Mutational analysis of a minibinder against a C-type lectin domain

The target is a C-type lectin domain-containing protein from Caenogastropoda.

Target sequence: MEHVSYLCVFALLFVAANGQQCRDGWTYDAVRGSCYAIPTGAEGNWAEAMGYCSAMSSELAVIESKGEQDFLVNLINKTKASLVHDKDFWIGAVDILEEGVFIWANRLTQVETYFWGQGQPDNAHGRQGCLRMESELGWAWGDGACSSTEYFICEQEAEGR

Starting minibinder sequence: MKPQELFELIQAKGEEFLKAKEPEAKLRIFKDLKVLVKAMLIRIAEFTEEQKEKIKELLKPVIKEAEEITAELAKQ

Folding the sequences together gives this model.
């Protein structure tokens, strides 16, 4: 019995590429091989933001290095002139397992490197907190109630189209 | 899929992970579990506090072990 995985065939077609570009409206980070988007017409709570990024074949941003943090700070600063409201930006971490212990939700891995702003985390969010890049903290991280309506950052691998 | 059905699938997949013996089999099961948990998180408002608490208690040992397996394989 022969079975051909069509997903494996499509994955092989993507493997040969180096230096991938992003789809229109997404910003390329060649160092990490990632594409990012800040949807200027969308706001939501953390779950809604996660759903939005998932519908775009992406995830809420995962930040694993200072270079990536700095890249996203710069992206926010370039984008915010186009935004109507002064809000924070959701990223992909939540403390669903233990209060104050965050995981990257789409990957189910623990956050190992944090970029907390001064006085953070403040644990004011009750049973479940989510991470965001905060305006008042120079886009460093804070924990907030996952029900708050904010902007958000989506990320996908640069190889995707 | 109804919330109760997704909740039951997550529980079953997590238990399957805990029962498996081979590290690579556990990681394959974990991959399936990630998809289910993502679906739950996107629809988190549809789940009761009791359901969320049960998933939390299930996932703690599962995530810890998956990270340990990944770290051990990286040494090889």
């Amino acid at each position: 019995m022969e079975h051909v995985s069509y997903l494996c065939v499509f994955a092989l077609l993507f493997v040969a590429a180096n230096g991938q570009q992003c789809r229109d409206g997404w910003t390329y980070d060649a160092v990490r091989g990632s594409c990012y988007a800040i949807p200027t017409g969308a706001e939501g709570n953390w779950a809604e933001a996660m759903g939005y990024c998932s519908a775009m074949s992406s995830e809420l941003a995962v930040i694993e290095s200072k270079g990536e943090q700095d890249f996203l700070v710069n992206l926010i600063n370039k984008t915010k002139a186009s935004l109507v409201h002064d809000k924070d930006f959701w990223i992909g971490a939540v403390d669903i397992l233990e209060e104050g212990v965050f995981i990257w939700a789409n990957r189910l891995t623990q956050v190992e490197t944090y970029f907390w702003g001064q006085g953070q985390p403040d644990n004011a969010h009750g049973r479940q907190g989510c991470l965001r890049m905060e305006s008042e903290l120079g886009w460093a991280w804070g924990d907030g109630a996952c029900s708050s309506t904010e902007y958000f950052i989506c990320e996908q691998e640069a190889e995707g189209r | 899929m109804k919330p109760q059905e997704l909740f039951e699938l997550i529980q079953a997949k997590g238990e399957e992970f805990l029962k498996a013996k081979e590290p690579e089999a556990k990681l394959r099961i974990f991959k399936d579990l990630k998809v289910l948990v993502k679906a739950m998180l996107i629809r988190i408002a549809e789940f009761t506090e009791e359901q969320k608490e049960k998933i939390k208690e299930l996932l703690k040992p599962v995530i810890k072990e998956a990270e340990e397996i990944t770290a051990e394989l990286a040494k090889q």

Every structure and outcome described here is a computational prediction, and none has been measured in the laboratory.

The first trial makes the mutation L41W in helix 2 of the binder, where leucine rests against target M50 and A105. Predicted binding is stronger, and the variant becomes the parent sequence. Tryptophan keeps these contacts, reaches target W46, V94 and I96, and forms a hydrogen bond to the A105 backbone. Its large ring probably fills a hydrophobic site that leucine only partly occupies, outweighing binder K38's loss of contact with M50 and of hydrogen bonds to target S54 and N106.

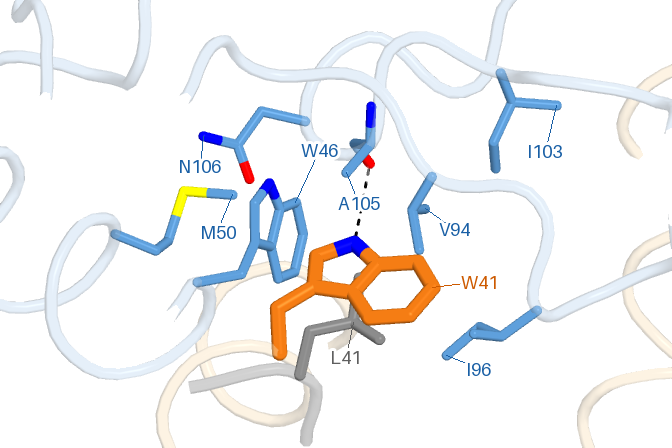
L41W among target W46, M50, V94, I96 and A105, with the old side chain in gray, the new one in orange and target residues in blue. Here and below, any dashes link polar atoms that lie close in one sampled model; a bond that most other predictions lack is treated as absent in the text.

Trial 2 places L59W in helix 3, replacing a leucine that lies against target L97. Predicted affinity is far lower, and the parent sequence stands. The new ring meets target I96, I103 and L108, but binder W41 and I42 both lose target M50. The added bulk seems to shift helix 2 away from its seat.

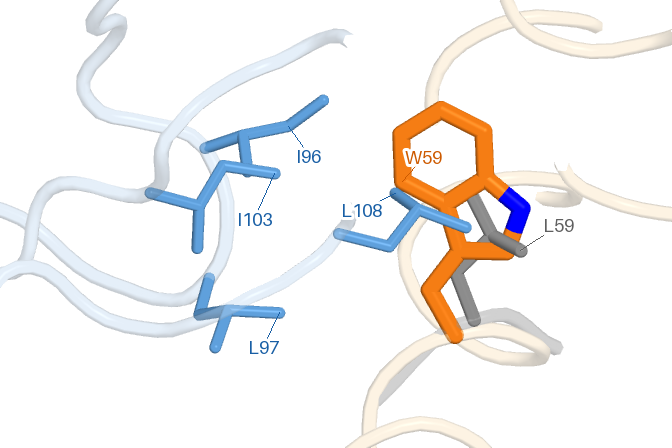
L59W near target I96, L97, I103 and L108.

Trial 3 combines K34Y+W41D+I63R. In the binder, K34 lies along target R107 and L108, W41 fills the hydrophobic site, and I63 touches L108. The combination is computed to be highly unfavorable and is discarded. No reliable binding arrangement emerges. Charges in place of two hydrophobic contact residues are plausibly costly, although the individual effects cannot be separated.

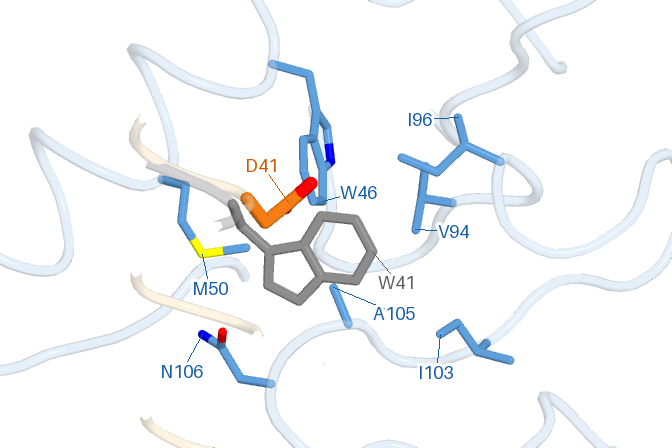
W41D, with the variant laid onto the parent's pose, near target W46, M50, I96 and A105.

Trial 4 tests K34R, at the helix 2 lysine that runs beside target R107 and L108. The mutation is predicted to be harmless but offers no advantage, so it is not kept. Arginine touches the same residues, consistent with the similar length and charge of the two side chains.

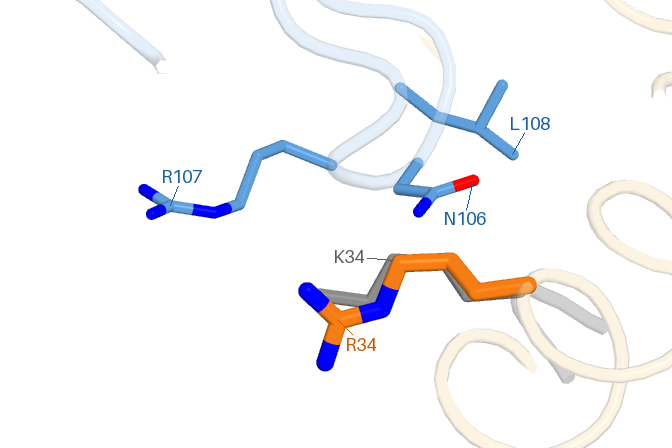
K34R beside target N106, R107 and L108.

In trial 5, T70K replaces a helix 3 threonine that has no consistent contact with the target. Predicted affinity is about the same, and the parent sequence is retained. The lysine only grazes target T109, probably too lightly to matter.

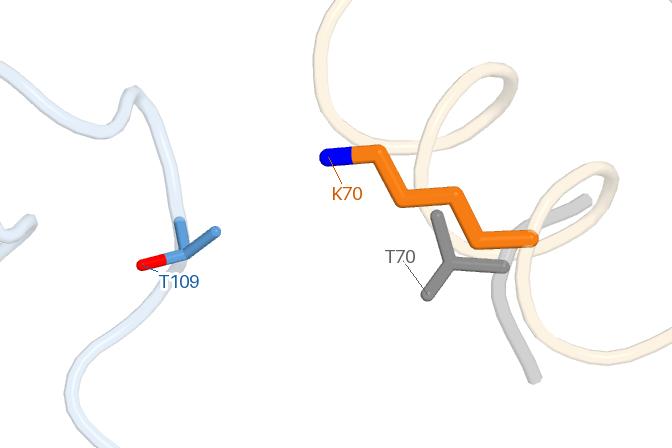
T70K near target T109.

Trial 6 introduces F30H+K34R+K38R along helix 2, where F30 touches target L108, K34 touches R107 and L108, and K38 touches N106. Predicted binding is essentially unchanged, and the set is not adopted. These contacts persist, while H30 and R34 add hydrogen bonds to the backbone of target L108 and N106, respectively. Any benefit may be offset by the closeness of R34 to the similarly charged target R107.

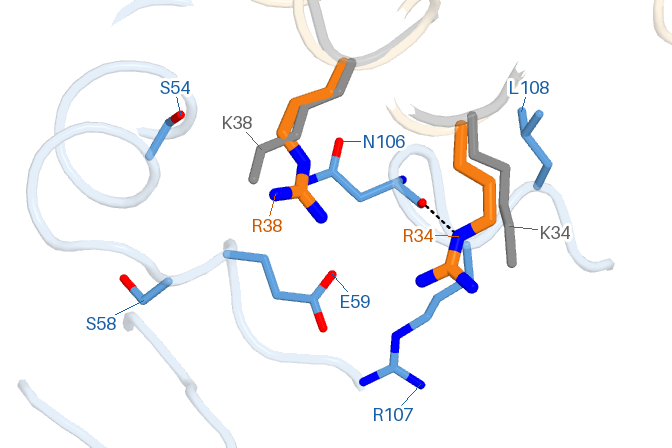
K34R and K38R near target S54, N106, R107 and L108.

Trial 7 makes K19R in helix 1, where the lysine has no stable contact with the target. The variant is equivalent by the score and is set aside. Arginine also stays clear of the target, as expected for a conservative exchange away from the interface.

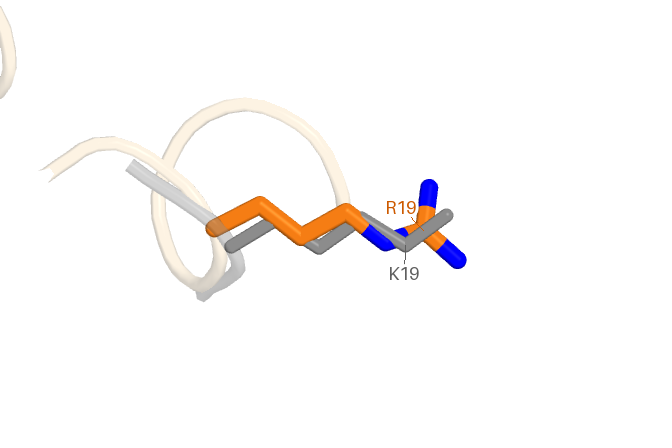
K19R, with no target residue close enough to be drawn.

Trial 8 alters helix 3 with K52E+L59M+E67K. Binder K52 brushes target Q128, L59 lies against L97, and E67 forms a hydrogen bond to the Q110 backbone while sitting near the negatively charged E112. Predicted binding is weaker, so the parent sequence remains. K67 forms a salt bridge with target E112, but M59 trades L97 for a faint contact with L108, and binder W41 loses its hydrogen bond to A105. The new charge pair apparently cannot repay these losses, even with K38 regaining its hydrogen bonds to the target.

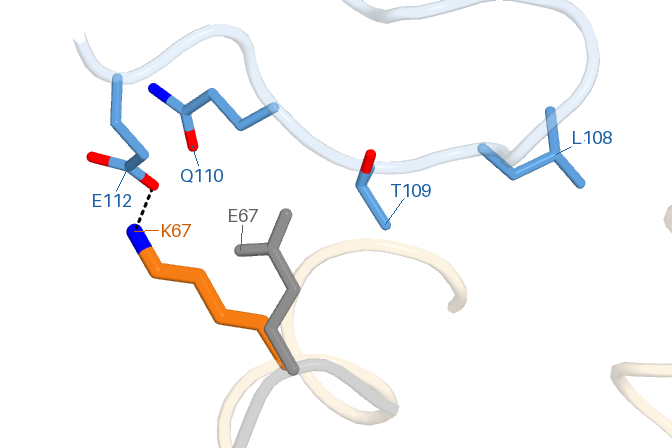
E67K near target T109, Q110 and E112.

Trial 9 applies I42Q to the helix 2 isoleucine that covers M50 and G51 on a target helix. The mutation is predicted to be harmful and is dropped. Glutamine keeps G51 and gains a hydrogen bond to target S54 but gives up M50, suggesting that nonpolar contact is worth more here than the polar bond.

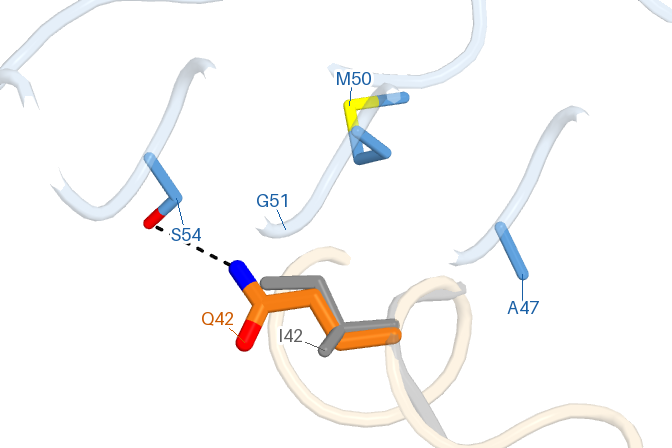
I42Q facing target A47, M50, G51 and S54.

Trial 10 joins K34R+E67A+T70K. Binder K34 flanks target R107 and L108, E67 bonds to the Q110 backbone near E112, and T70 has no regular partner. Predicted affinity is higher, and all three mutations enter the parent sequence. R34 adds a hydrogen bond to the target N106 backbone, A67 makes no lasting contact, and K70 skims T109. Since K34R and T70K are each neutral alone, relief of repulsion between E67 and target E112 is a plausible explanation. However, E67A is not tested alone, and the mutations may act together.

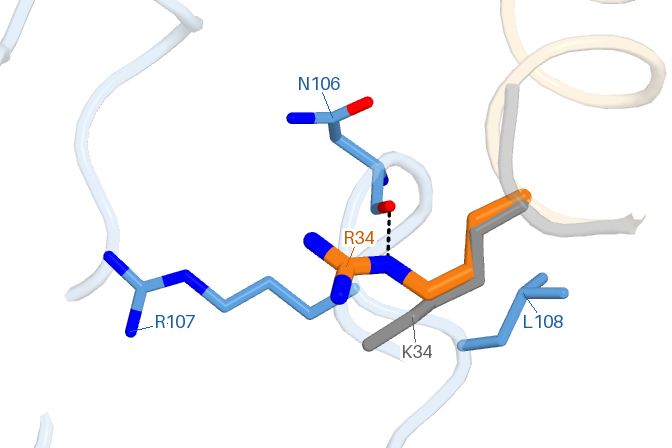
K34R alongside target N106, R107 and L108.

Trial 11 tests K38A. In the new parent sequence, this lysine touches target S54 and N106 and forms a hydrogen bond to the S58 backbone. Predicted binding hardly changes, and the lysine is kept. Alanine makes only slight contact with target M50 and N106, so the lysine's interactions appear dispensable, perhaps because water competes for such polar bonds.

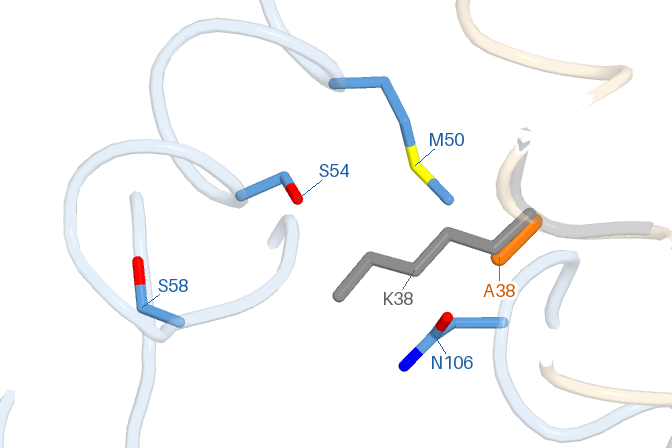
K38A near target M50, S54, S58 and N106.

In trial 12, I63F replaces the helix 3 isoleucine nestled against target L97, I103 and L108. The variant is markedly inferior by the score and is rejected. Phenylalanine keeps these partners and extends to target T109 and Q110, yet binder V37 loses L108 and K38 loses its close fit against S54. As with L59W, a bulky ring on helix 3 probably disturbs the placement of helix 2.

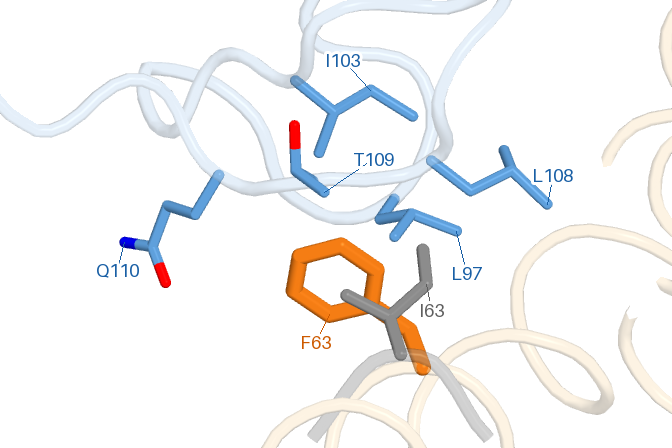
I63F among target L97, I103, L108, T109 and Q110.

Trial 13 makes K56M in helix 3, where the lysine leans on target I96. The change is computed to be neutral and is not carried forward. Methionine also rests on I96, which suggests that this contact uses the nonpolar stem of lysine and does not need its charge.

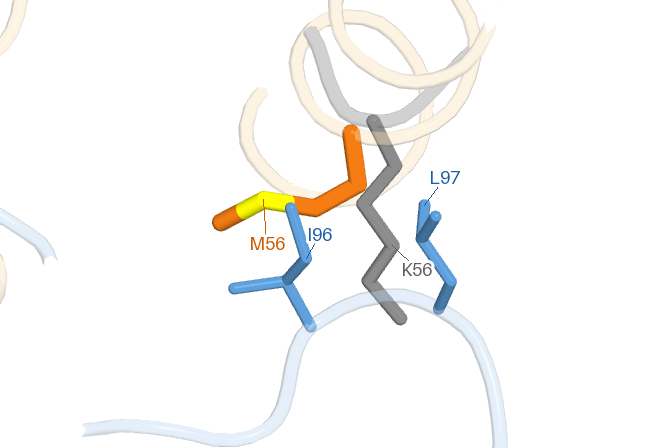
K56M beside target I96 and L97.

Trial 14 shortens the binder side chain covering target M50 and G51 with I42A. Predicted affinity is lower, and isoleucine stays. Alanine makes only glancing contact with target A47, M50 and G51. In addition, binder W41 loses M50, K38 loses S54, and R34 loses its hydrogen bond to N106. Isoleucine therefore seems to steady neighboring contacts as well as making its own.

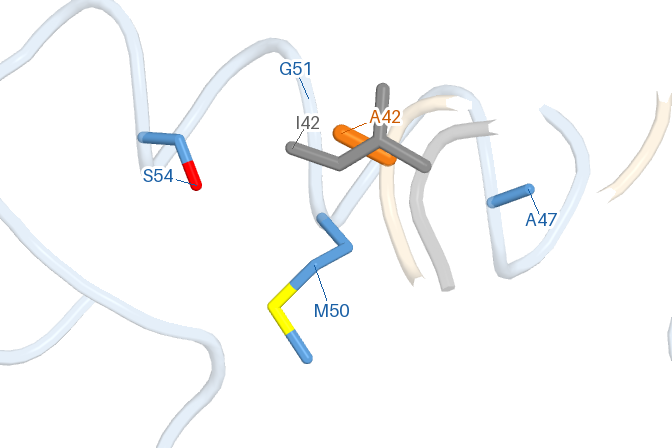
I42A opposite target A47, M50, G51 and S54.

Trial 15 combines R34Y+K38A+K56I. Binder R34 engages target N106, R107 and L108, K38 engages S54, S58 and N106, and K56 touches I96. Predicted binding is much weaker, leaving the parent sequence in place. The complex cannot be modelled with confidence, so contacts offer no explanation. K38A is tolerated alone, which points toward the other mutations or their combined effect.

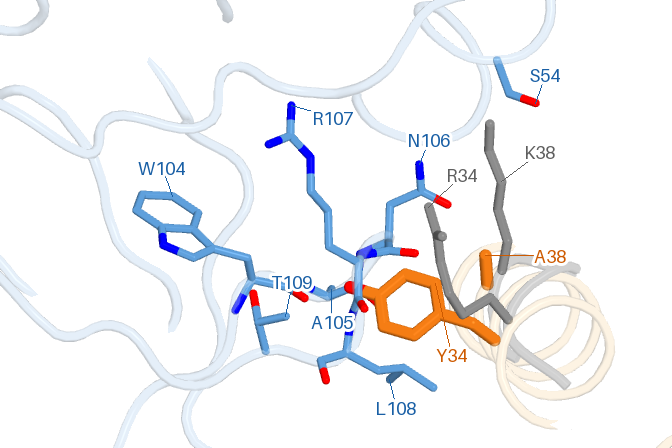
R34Y and K38A, with the variant laid onto the parent's pose, near target S54, N106, R107 and L108.

Trial 16 introduces K52L at a helix 3 lysine that just reaches target Q128. The mutation is predicted to be neither helpful nor harmful and is not retained. Leucine finds no steady partner, while binder L59 regains contact with target L97. Position 52 is probably too peripheral to contribute much.

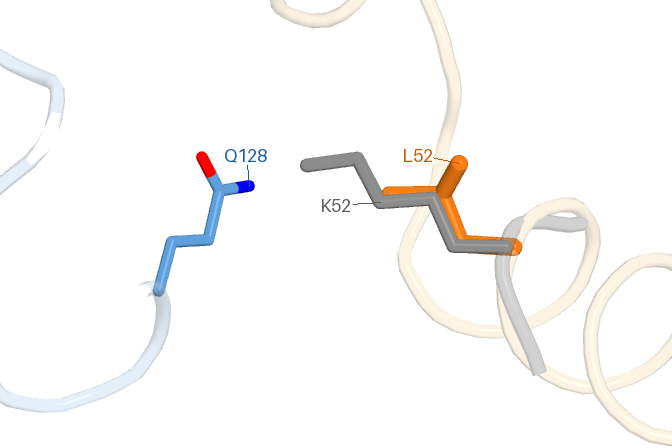
K52L near target Q128.

Trial 17 tests I42L+K56N+K70M, at binder residues that respectively cover target M50 and G51, touch I96, and graze T109. The set is computed to be strongly unfavorable and is discarded. L42 keeps M50 but loses G51, N56 still touches I96, and M70 has no stable contact. Binder R34 and W41 lose their hydrogen bonds to the target backbone, although K60 gains one to L97. Leucine's different branching may fit the target helix poorly, but its effect is not isolated.

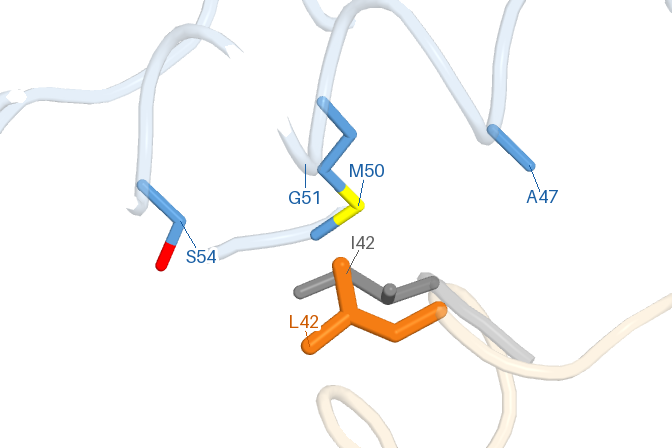
I42L facing target A47, M50, G51 and S54.

Trial 18 makes R34D+I44W+K52Q. Binder R34 bonds to the target N106 backbone and flanks R107 and L108, while I44 and K52 lightly touch A47 and Q128, respectively. Predicted affinity stays about level, and the parent sequence is unchanged. D34 only brushes N106 and Q52 has no steady contact, but W44 settles against target I96. Binder W41 loses M50 and, along with L59, picks up L97. Gains around I96 and L97 may balance the losses, and arginine at 34 appears replaceable in this context.

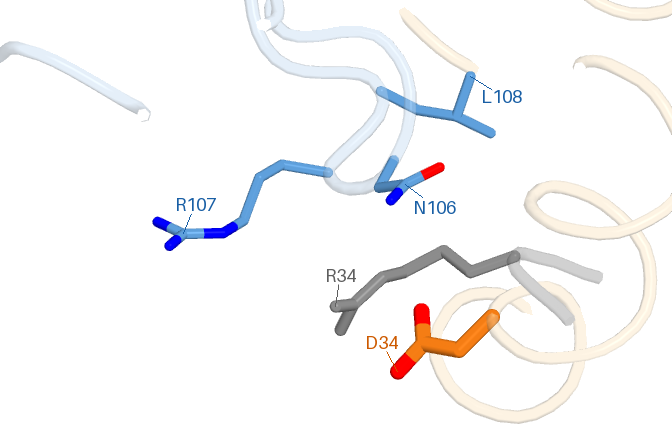
R34D near target N106, R107 and L108.

Trial 19 brings together R34Y+K38R+I44M in helix 2, where R34 engages target N106, R107 and L108, K38 engages S54, S58 and N106, and I44 skims A47. Predicted binding is far weaker, and the variant is rejected. Y34 retains only L108, R38 contacts N106 and forms a hydrogen bond to it, and M44 meets target W46. Every variant with tyrosine at 34 fares very poorly, whereas aspartate is tolerated, so the bulky ring may be the problem. Tyrosine is never tested alone, however.

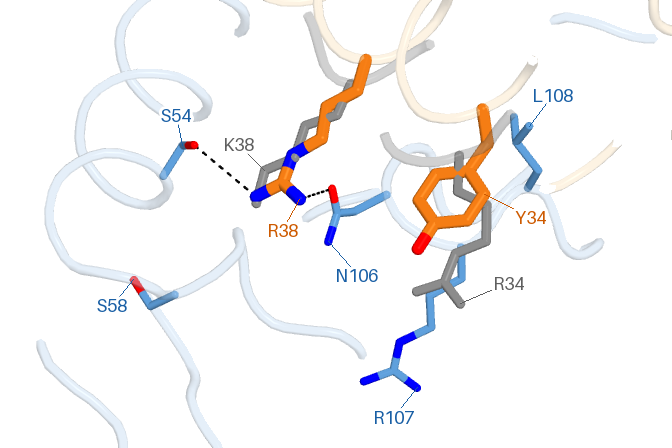
K38R and R34Y near target S54, S58, N106, R107 and L108.

The best design overall is the parent sequence established in trial 10, which carries K34R+L41W+E67A+T70K. Its predicted binding is far stronger than that of the starting design, and its interface is modelled with confidence.

Final sequence: MKPQELFELIQAKGEEFLKAKEPEAKLRIFKDLRVLVKAMWIRIAEFTEEQKEKIKELLKPVIKEAAEIKAELAKQ

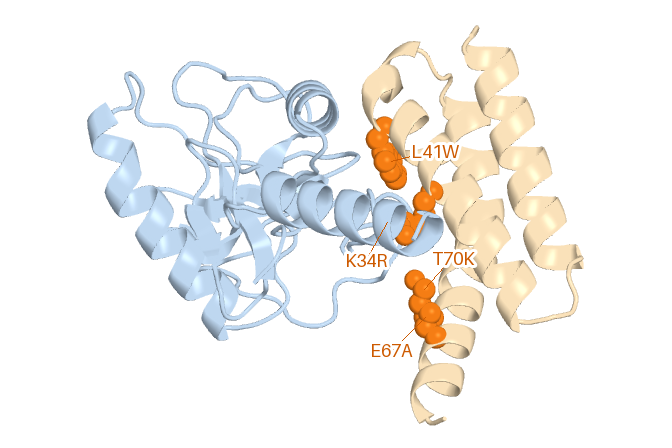
The final complex, with the target in pale blue, the binder in pale orange and side chains that differ from the start as orange spheres.

Against this target, the predictions favor a largely hydrophobic interface built on binder helices 2 and 3. Position 41 is best served by tryptophan, which fills the site formed by target W46, M50, V94, I96 and A105 and bonds to the A105 backbone. Position 42 favors isoleucine over smaller or polar residues for covering target M50 and G51. Positions 59 and 63 favor leucine and isoleucine near the target's L97, I103 and L108. Binder F30 and V37 also cover L108, and K60 rests on L97, although their individual contributions are untested.

Around this core, lysine or arginine suits binder position 34, and a small neutral residue at 67, near target E112, belongs to the best combination. Positions 38, 52, 56 and 70 tolerate the single substitutions tried. The predictions disfavor aromatic bulk at 59 and 63 and, less certainly, tyrosine at 34 and charges at 41 and 63. Extra contacts, hydrogen bonds and salt bridges bring no predicted gain in these trials when they come at the expense of the fit around W41 and I42.